# Exploring a minibinder interface on a DUF559 protein

The target is a DUF559 domain-containing protein from Devosiaceae: MNKVALAQQLRLEQTPPERRFWAMLYTFRQSGWHFRRQAPIGPYIVDFVCKRARVVFEIDGESHFSEAGMAADRIRTQYLESRGYRVIRFTNHEVMTSGDGVYVLVSGILDEAGGTPT

The starting design is a 75-residue minibinder: MTTEEYLEEAKRLKRKFEELYKKMGDPGVYAYVVIAGLIVRAIEQGALSKRVMRRVVRKLQRQLKKFEEKYRRSQ

Predicted complex (target, then binder):
């Protein structure tokens, strides 16, 4: 399965936290911010990316608590950072419990990227 | 404020939200325990600029004051 087909399959199989995060981005998308879901960047498919802001958002599952999962996360993050992206990870719990806080954090990052000097 | 000062303030705020949640049991307060934890972790990972750190820490400070007022009125 090529990366385009895999990305499409992952969009169809989004978890409830991923769907909630995407829905939360609605206001930003209406304001002109462009996000992609399950987007290929190099060897990885990231949960969400905004290329204009150079930010990747990832919603972490339980696999990130194992030693192998944490090592894979470190390698993945180093790659994405080498491509000029900042990586922000949220837990499923944070997205499901604290949408307002997640929104404030995302808003701050986007304002910084698109803001006028003040 | 330095990055370290923002980190310590975020940790202090998280503790204050935790204490307040124990008193109130308010789901909104619990959401801010979780938000503060996210912010602490993001600062520790070096994922936030100082401008973003200032914005999110100020939001936590304002919300803590609002919940503290709510608690006082309920006494």
């Amino acid at each position: 399965m090529n990366k385009v087909a895999l990305a499409q399959q992952l969009r169809l199989e989004q978890t409830p936290p991923e769907r909630r995060f995407w829905a939360m981005l609605y206001t930003f998308r209406q304001s002109g911010w462009h996000f992609r879901r399950q987007a290929p960047i190099g060897p990885y498919i990231v949960d969400f990316v905004c290329k204009r802001a150079r930010v990747v958002f990832e919603i972490d599952g339980e696999s990130h608590f194992s030693e192998a999962g944490m090592a894979a996360d470190r390698i993945r993050t180093q790659y994405l950072e080498s491509r000029g992206y900042r990586v922000i990870r949220f837990t499923n719990h944070e997205v499901m419990t604290s949408g307002d806080g997640v929104y404030v954090l995302v808003s701050g990052i986007l304002d910084e990227a698109g803001g006028t000097p003040t | 404020m330095t990055t370290e000062e923002y980190l310590e303030e975020a940790k202090r705020l998280k503790r204050k939200f935790e204490e307040l949640y124990k008193k109130m049991g308010d789901p909104g307060v619990y959401a801010y325990v979780v938000i503060a934890g996210l912010i602490v972790r993001a600062i520790e990972q070096g994922a936030l600029s100082k401008r973003v750190m200032r914005r999110v820490v100020r939001k936590l400070q304002r919300q803590l004051k609002k919940f503290e007022e709510k608690y006082r009125r309920s006494q």

The site combines a target strand, R86 to T91, with the largely helical stretch from H93 to E112. It offers nonpolar side chains such as F90, V104, L105 and I109, along with charged ones such as E94, D111 and E112. The binder meets this surface with its second and third helices and the loop between them.

All structures here are computed, and every effect on binding is judged from those models, with nothing measured. Each round makes one substitution in the parent, meaning the best binder design so far.

## Round 1: R41K

Taken alone, the R41K variant is predicted to bind less tightly than the parent. On binder helix 2, R41 forms a salt bridge with target E94 and a hydrogen bond to the backbone of target R89. Lysine keeps the charge, but the model cannot place it reliably. Arginine's branched tip may be better at holding both partners at once, and R41 stays.

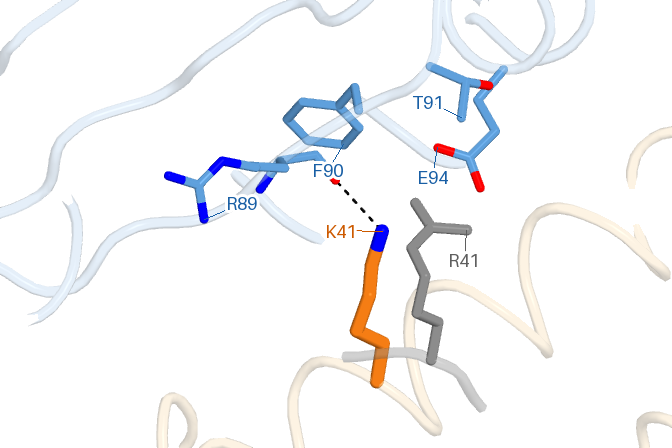
R41K beside target R89, F90, T91 and E94, with the old side chain in gray, the new one in orange and target residues in blue. Throughout, dashed lines are the polar contacts of just the one model drawn; the description keeps to bonds found in a majority of the models.

## Round 2: K59Y

The way I read the prediction, K59Y is a large gain for binding. Both side chains reach from binder helix 3 to target V104, and elsewhere binder I35 picks up a contact with target V102. A broad, rigid ring plausibly covers the nonpolar valine better than a flexible, charged lysine does. This variant becomes the parent.

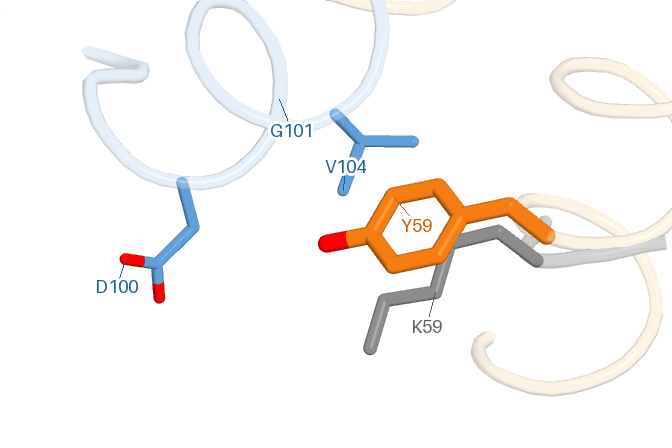
K59Y near target D100, G101 and V104.

## Round 3: Y59N

Relative to the parent, Y59N is predicted to disfavor complex formation. Asparagine still touches target V104, but it is small and polar, so it probably buries less of that side chain than the ring does. The parent keeps Y59.

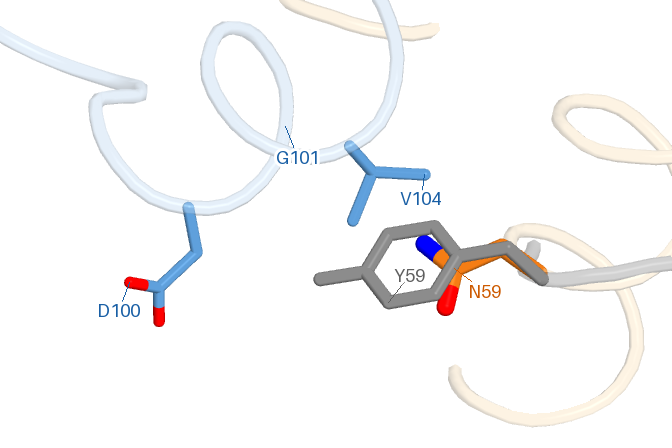
Y59N near target D100, G101 and V104.

## Round 4: Y59L

On its own, Y59L is expected to make binding much weaker than the parent's. Leucine also rests against target V104, while binder V52 loses its contact with target I109. Being hydrophobic is apparently not enough here, and the ring's reach or flat shape may matter. Tyrosine stays.

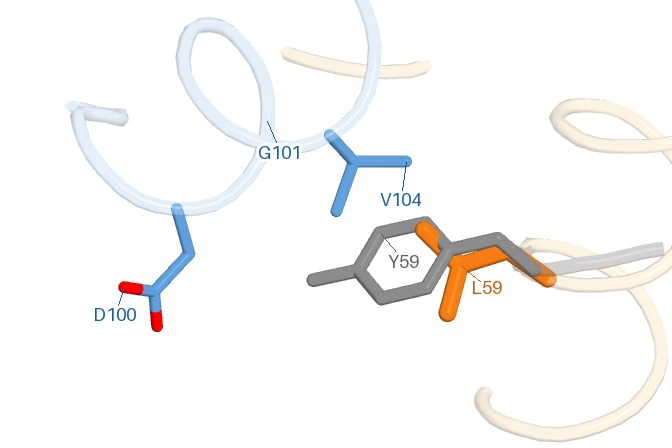
Y59L with target D100, G101 and V104.

## Round 5: A42L

As I see it, A42L is a predicted gain for binding. On binder helix 2, alanine has no consistent contact with the target, whereas leucine reaches target I88 and L105. Binder L38 gives up its own contact with L105, and binder Y59 adds one with target G101. Leucine seems to fill a nonpolar space between the target's strand and helix. The new parent carries A42L/K59Y.

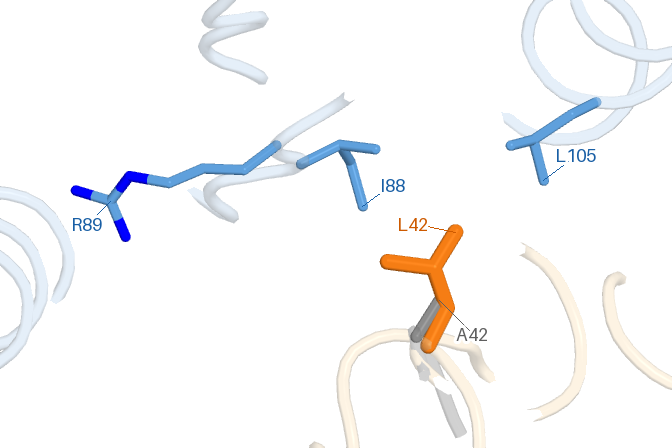
A42L beside target I88, R89 and L105.

## Round 6: V52D

Compared with the parent, V52D seems to disfavor the modelled complex. V52, on binder helix 3, lies against target I109. Aspartate instead forms a salt bridge with target R86, but also sits near the negative charge of target E112.

Binder A47 gains a backbone hydrogen bond to R86 and binder R51 meets E112, yet binder L42 and L48 both lose target L105. Repulsion and lost nonpolar contact likely outweigh the additions, and V52 stays.

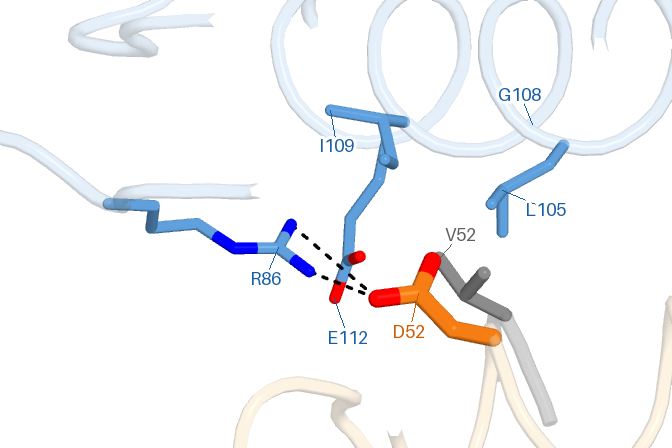
V52D among target R86, L105, G108, I109 and E112.

## Round 7: L42N

Taken alone, the L42N variant may well bind less tightly than the parent, according to the prediction. Asparagine trades leucine's contacts with target I88 and L105 for a hydrogen bond to the backbone of target R89. Binder L38 regains L105, but binder A31, I35 and Y59 lose target T97, V102 and G101, respectively. The hydrogen bond appears to be a poor exchange for the nonpolar fit, and L42 is kept.

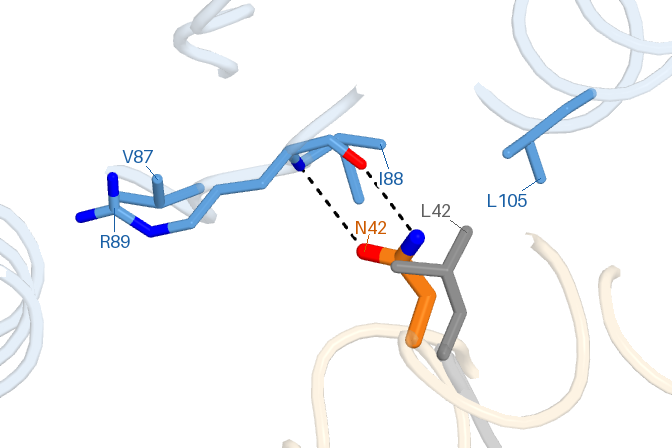
L42N beside target V87, I88, R89 and L105.

## Round 8: Y59T

To my eye, Y59T is a large loss for predicted binding. Tyrosine lies across target G101 and V104, while threonine only grazes V104. Its short, branched side chain probably cannot span the gap, and the parent is unchanged.

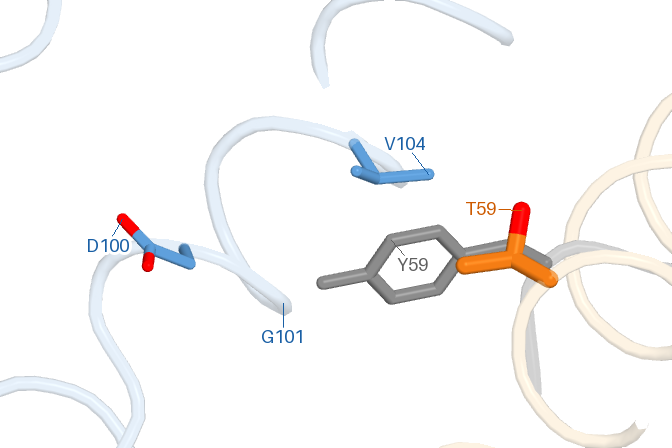
Y59T near target D100, G101 and V104.

## Round 9: A31L

Relative to the parent, A31L is computed to strongly disfavor complex formation. On binder helix 2, either residue touches target T97 and makes a backbone hydrogen bond to target S98. Binder I35 loses target V102, but that hardly explains so large a drop. Leucine may be too bulky for this close approach, and alanine stays.

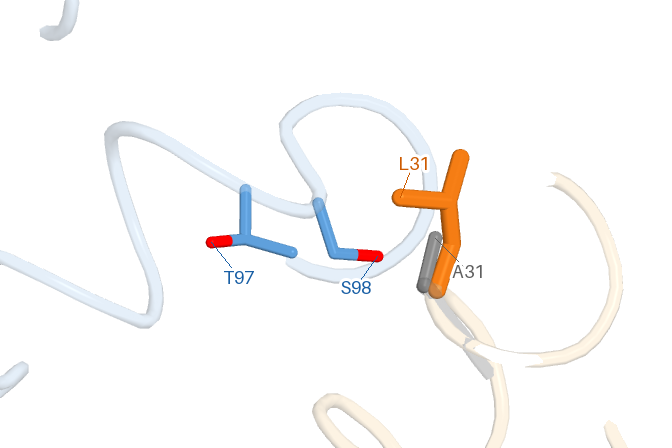
A31L beside target T97 and S98.

## Round 10: I35W

By itself, the I35W variant is predicted to bind about as tightly as the parent. I35, on binder helix 2, contacts target S98, G101 and V102. Tryptophan keeps S98 and G101, swaps V102 for V104 and hydrogen bonds to the G101 backbone. Meanwhile, binder L42 loses target L105 and binder Y59 loses G101. The gains and losses may cancel, and the parent keeps I35.

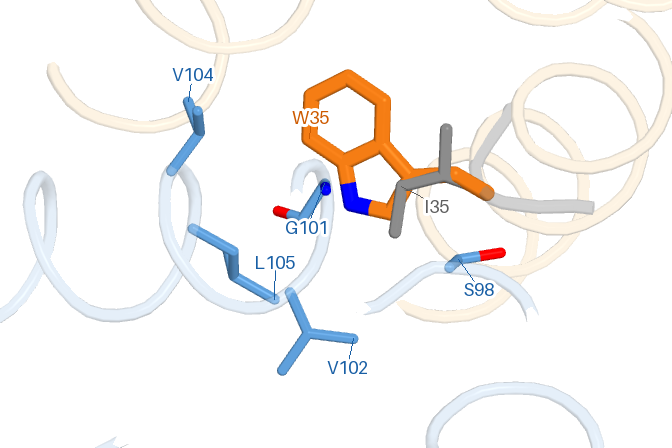
I35W among target S98, G101, V102, V104 and L105.

## Round 11: A31G

The way I see it, A31G is a non-event for predicted binding. Glycine only brushes target T97 and S98, without alanine's backbone hydrogen bond, and binder Y30 and V34 also lose T97. Set beside A31L, this suggests that staying small matters more here than those particular contacts. A31 is retained.

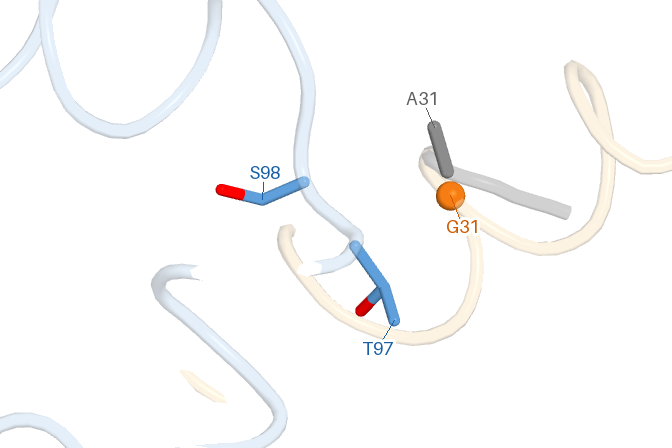
A31G beside target T97 and S98.

## Round 12: Y59G

Against the parent, Y59G is predicted to make complex formation much less favorable. Removing the side chain leaves no lasting contact with target G101 or V104, and binder V52 loses target I109. Glycine may also loosen the binder's helix, since it favors helices poorly. Y59 stays.

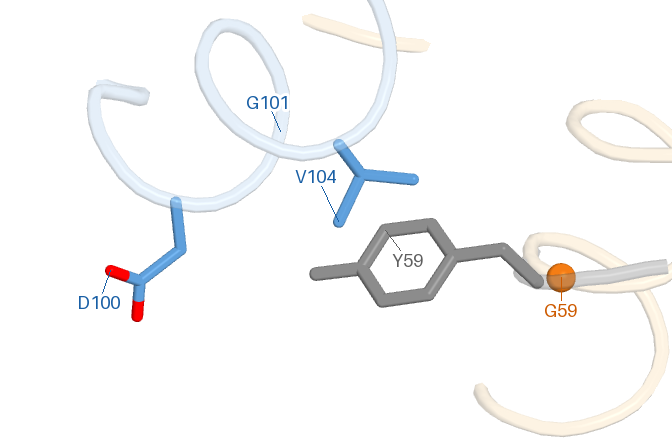
Y59G with target D100, G101 and V104.

## Round 13: L38Y

Taken alone, the L38Y variant is expected to bind far less tightly than the parent. L38 sits on binder helix 2, nestled against target F90 and E94. The model gives no dependable placement for tyrosine, so its contacts cannot explain the result. The larger ring may simply not fit, and leucine is kept.

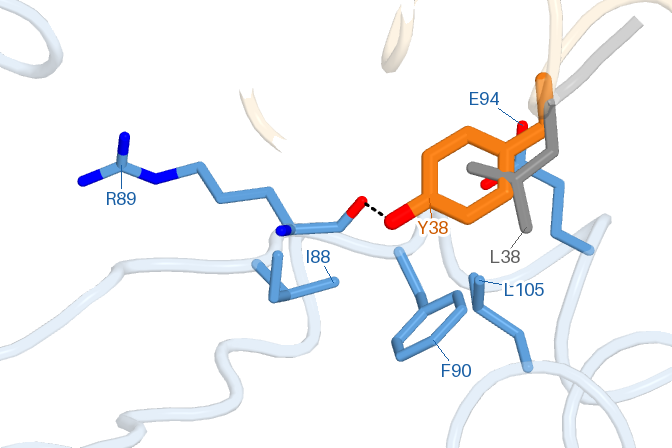
L38Y among target I88, R89, F90, E94 and L105.

## Round 14: Y59Q

I read Y59Q as a large loss for modelled binding. Glutamine makes only glancing contact with target V104, where tyrosine covers both it and G101. Binder R55 also stops lying against target S107. A flexible polar chain seems a poor stand-in for the ring, which stays in the parent.

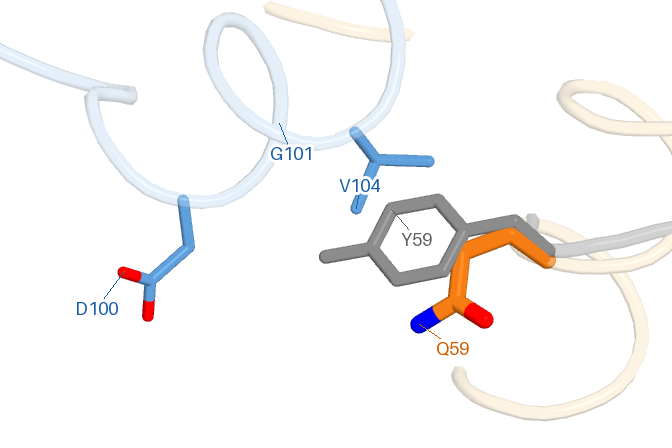
Y59Q near target D100, G101 and V104.

## Round 15: V34Q

Relative to the parent, V34Q seems to strongly disfavor the predicted complex. On binder helix 2, V34 fits against target H93, E94 and T97. Glutamine replaces that fit with a hydrogen bond to H93, while binder Y30 loses its own hydrogen bond to H93 and its packing against H93 and T97. Binder L38 regains target L105, apparently to little benefit. The longer polar side chain probably disrupts its neighbor's fit, and V34 stays.

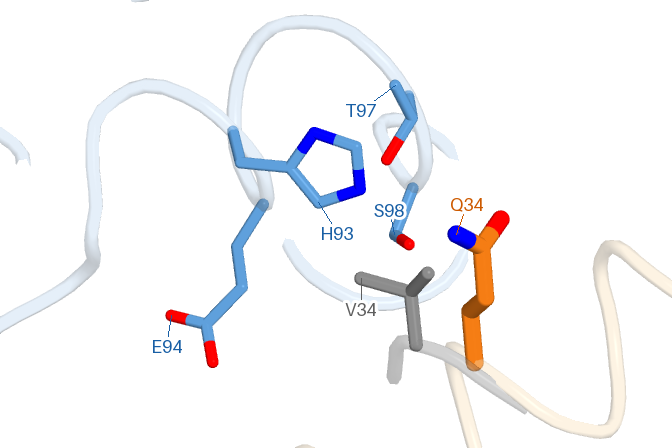
V34Q beside target H93, E94, T97 and S98.

## Round 16: R55T

On its own, R55T is predicted to leave binding about as tight as the parent's. R55, on binder helix 3, runs along target S107 and G108, hydrogen bonds to S107 and forms a salt bridge with target D111. Threonine merely skims target V104. Arginine's polar links may be worth little because water competes for them, though the contacts alone do not settle this. The parent keeps R55.

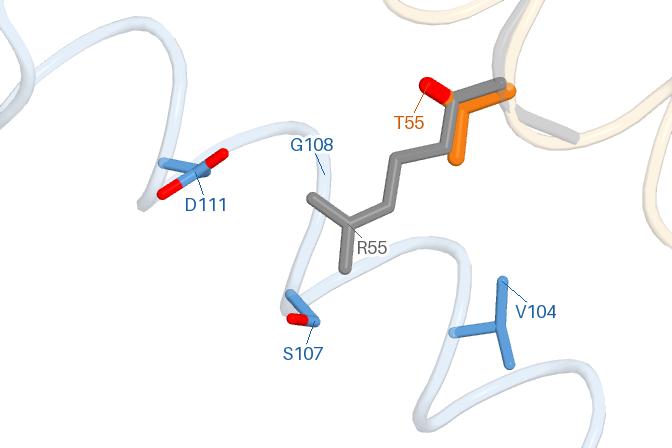
R55T near target V104, S107, G108 and D111.

## Round 17: Y59V

As I read the models, Y59V is a large loss for binding. Valine scarcely reaches target V104 and lacks tyrosine's contact with target G101. It fares like the similarly shaped threonine, suggesting that nonpolar character cannot make up for the missing ring. Y59 remains.

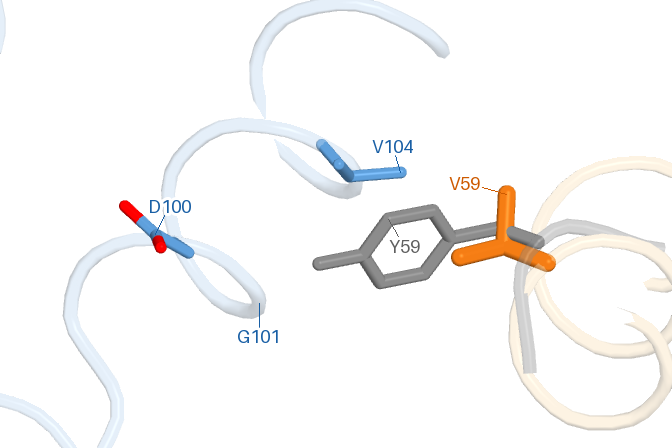
Y59V with target D100, G101 and V104.

## Round 18: L48I

Compared with the parent, L48I seems to leave predicted complex formation essentially unaffected. In the binder's loop, L48 leans on target L105, while isoleucine makes only faint contact with target R86, I88 and L105. The loop may tolerate a change of shape between similar nonpolar residues. L48 stays.

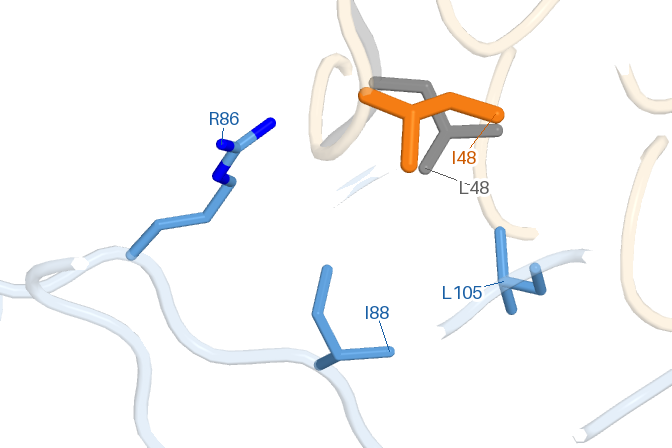
L48I beside target R86, I88 and L105.

## What this target wants from a binder

The best design in the series is A42L/K59Y, predicted to bind far better than the start and modelled with a confident interface: MTTEEYLEEAKRLKRKFEELYKKMGDPGVYAYVVIAGLIVRLIEQGALSKRVMRRVVRYLQRQLKKFEEKYRRSQ

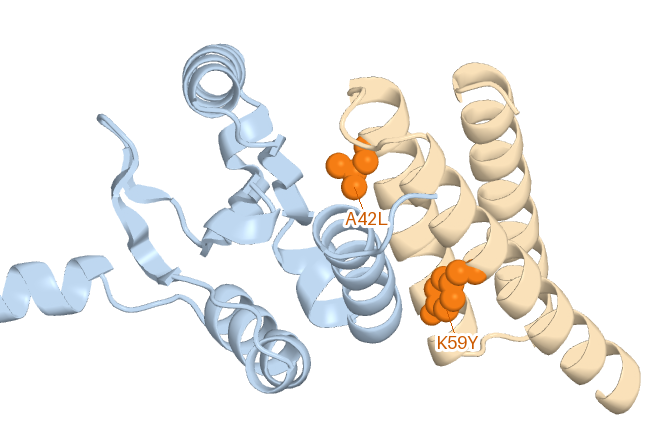
The final complex, with the target in pale blue, the binder in pale orange and the A42L/K59Y side chains as orange spheres.

The predictions favor well-fitted cover for the target's nonpolar surface. The clearest preference is tyrosine at binder position 59, over target G101 and V104. Lysine, asparagine, leucine, threonine, glycine, glutamine and valine all fall short, although no other aromatic residue is tested. At binder position 42, the models favor leucine, bridging target I88 and L105, over alanine or asparagine.

Elsewhere on binder helix 2, they favor a small residue at 31, valine at 34 against target H93, E94 and T97, and leucine at 38 against target F90. Arginine is preferred to lysine at 41, where it links target E94 and the R89 backbone. On helix 3, nonpolar V52 suits target I109. Binder positions 35, 48 and 55 look more forgiving, on the evidence of one substitution each.

The predictions argue against extra bulk at binder positions 31 and 38, polar amides at 34 and 42, and a negative charge at 52 near target E112. In these variants, a new hydrogen bond or salt bridge does not improve predicted binding when it comes at the cost of nonpolar packing.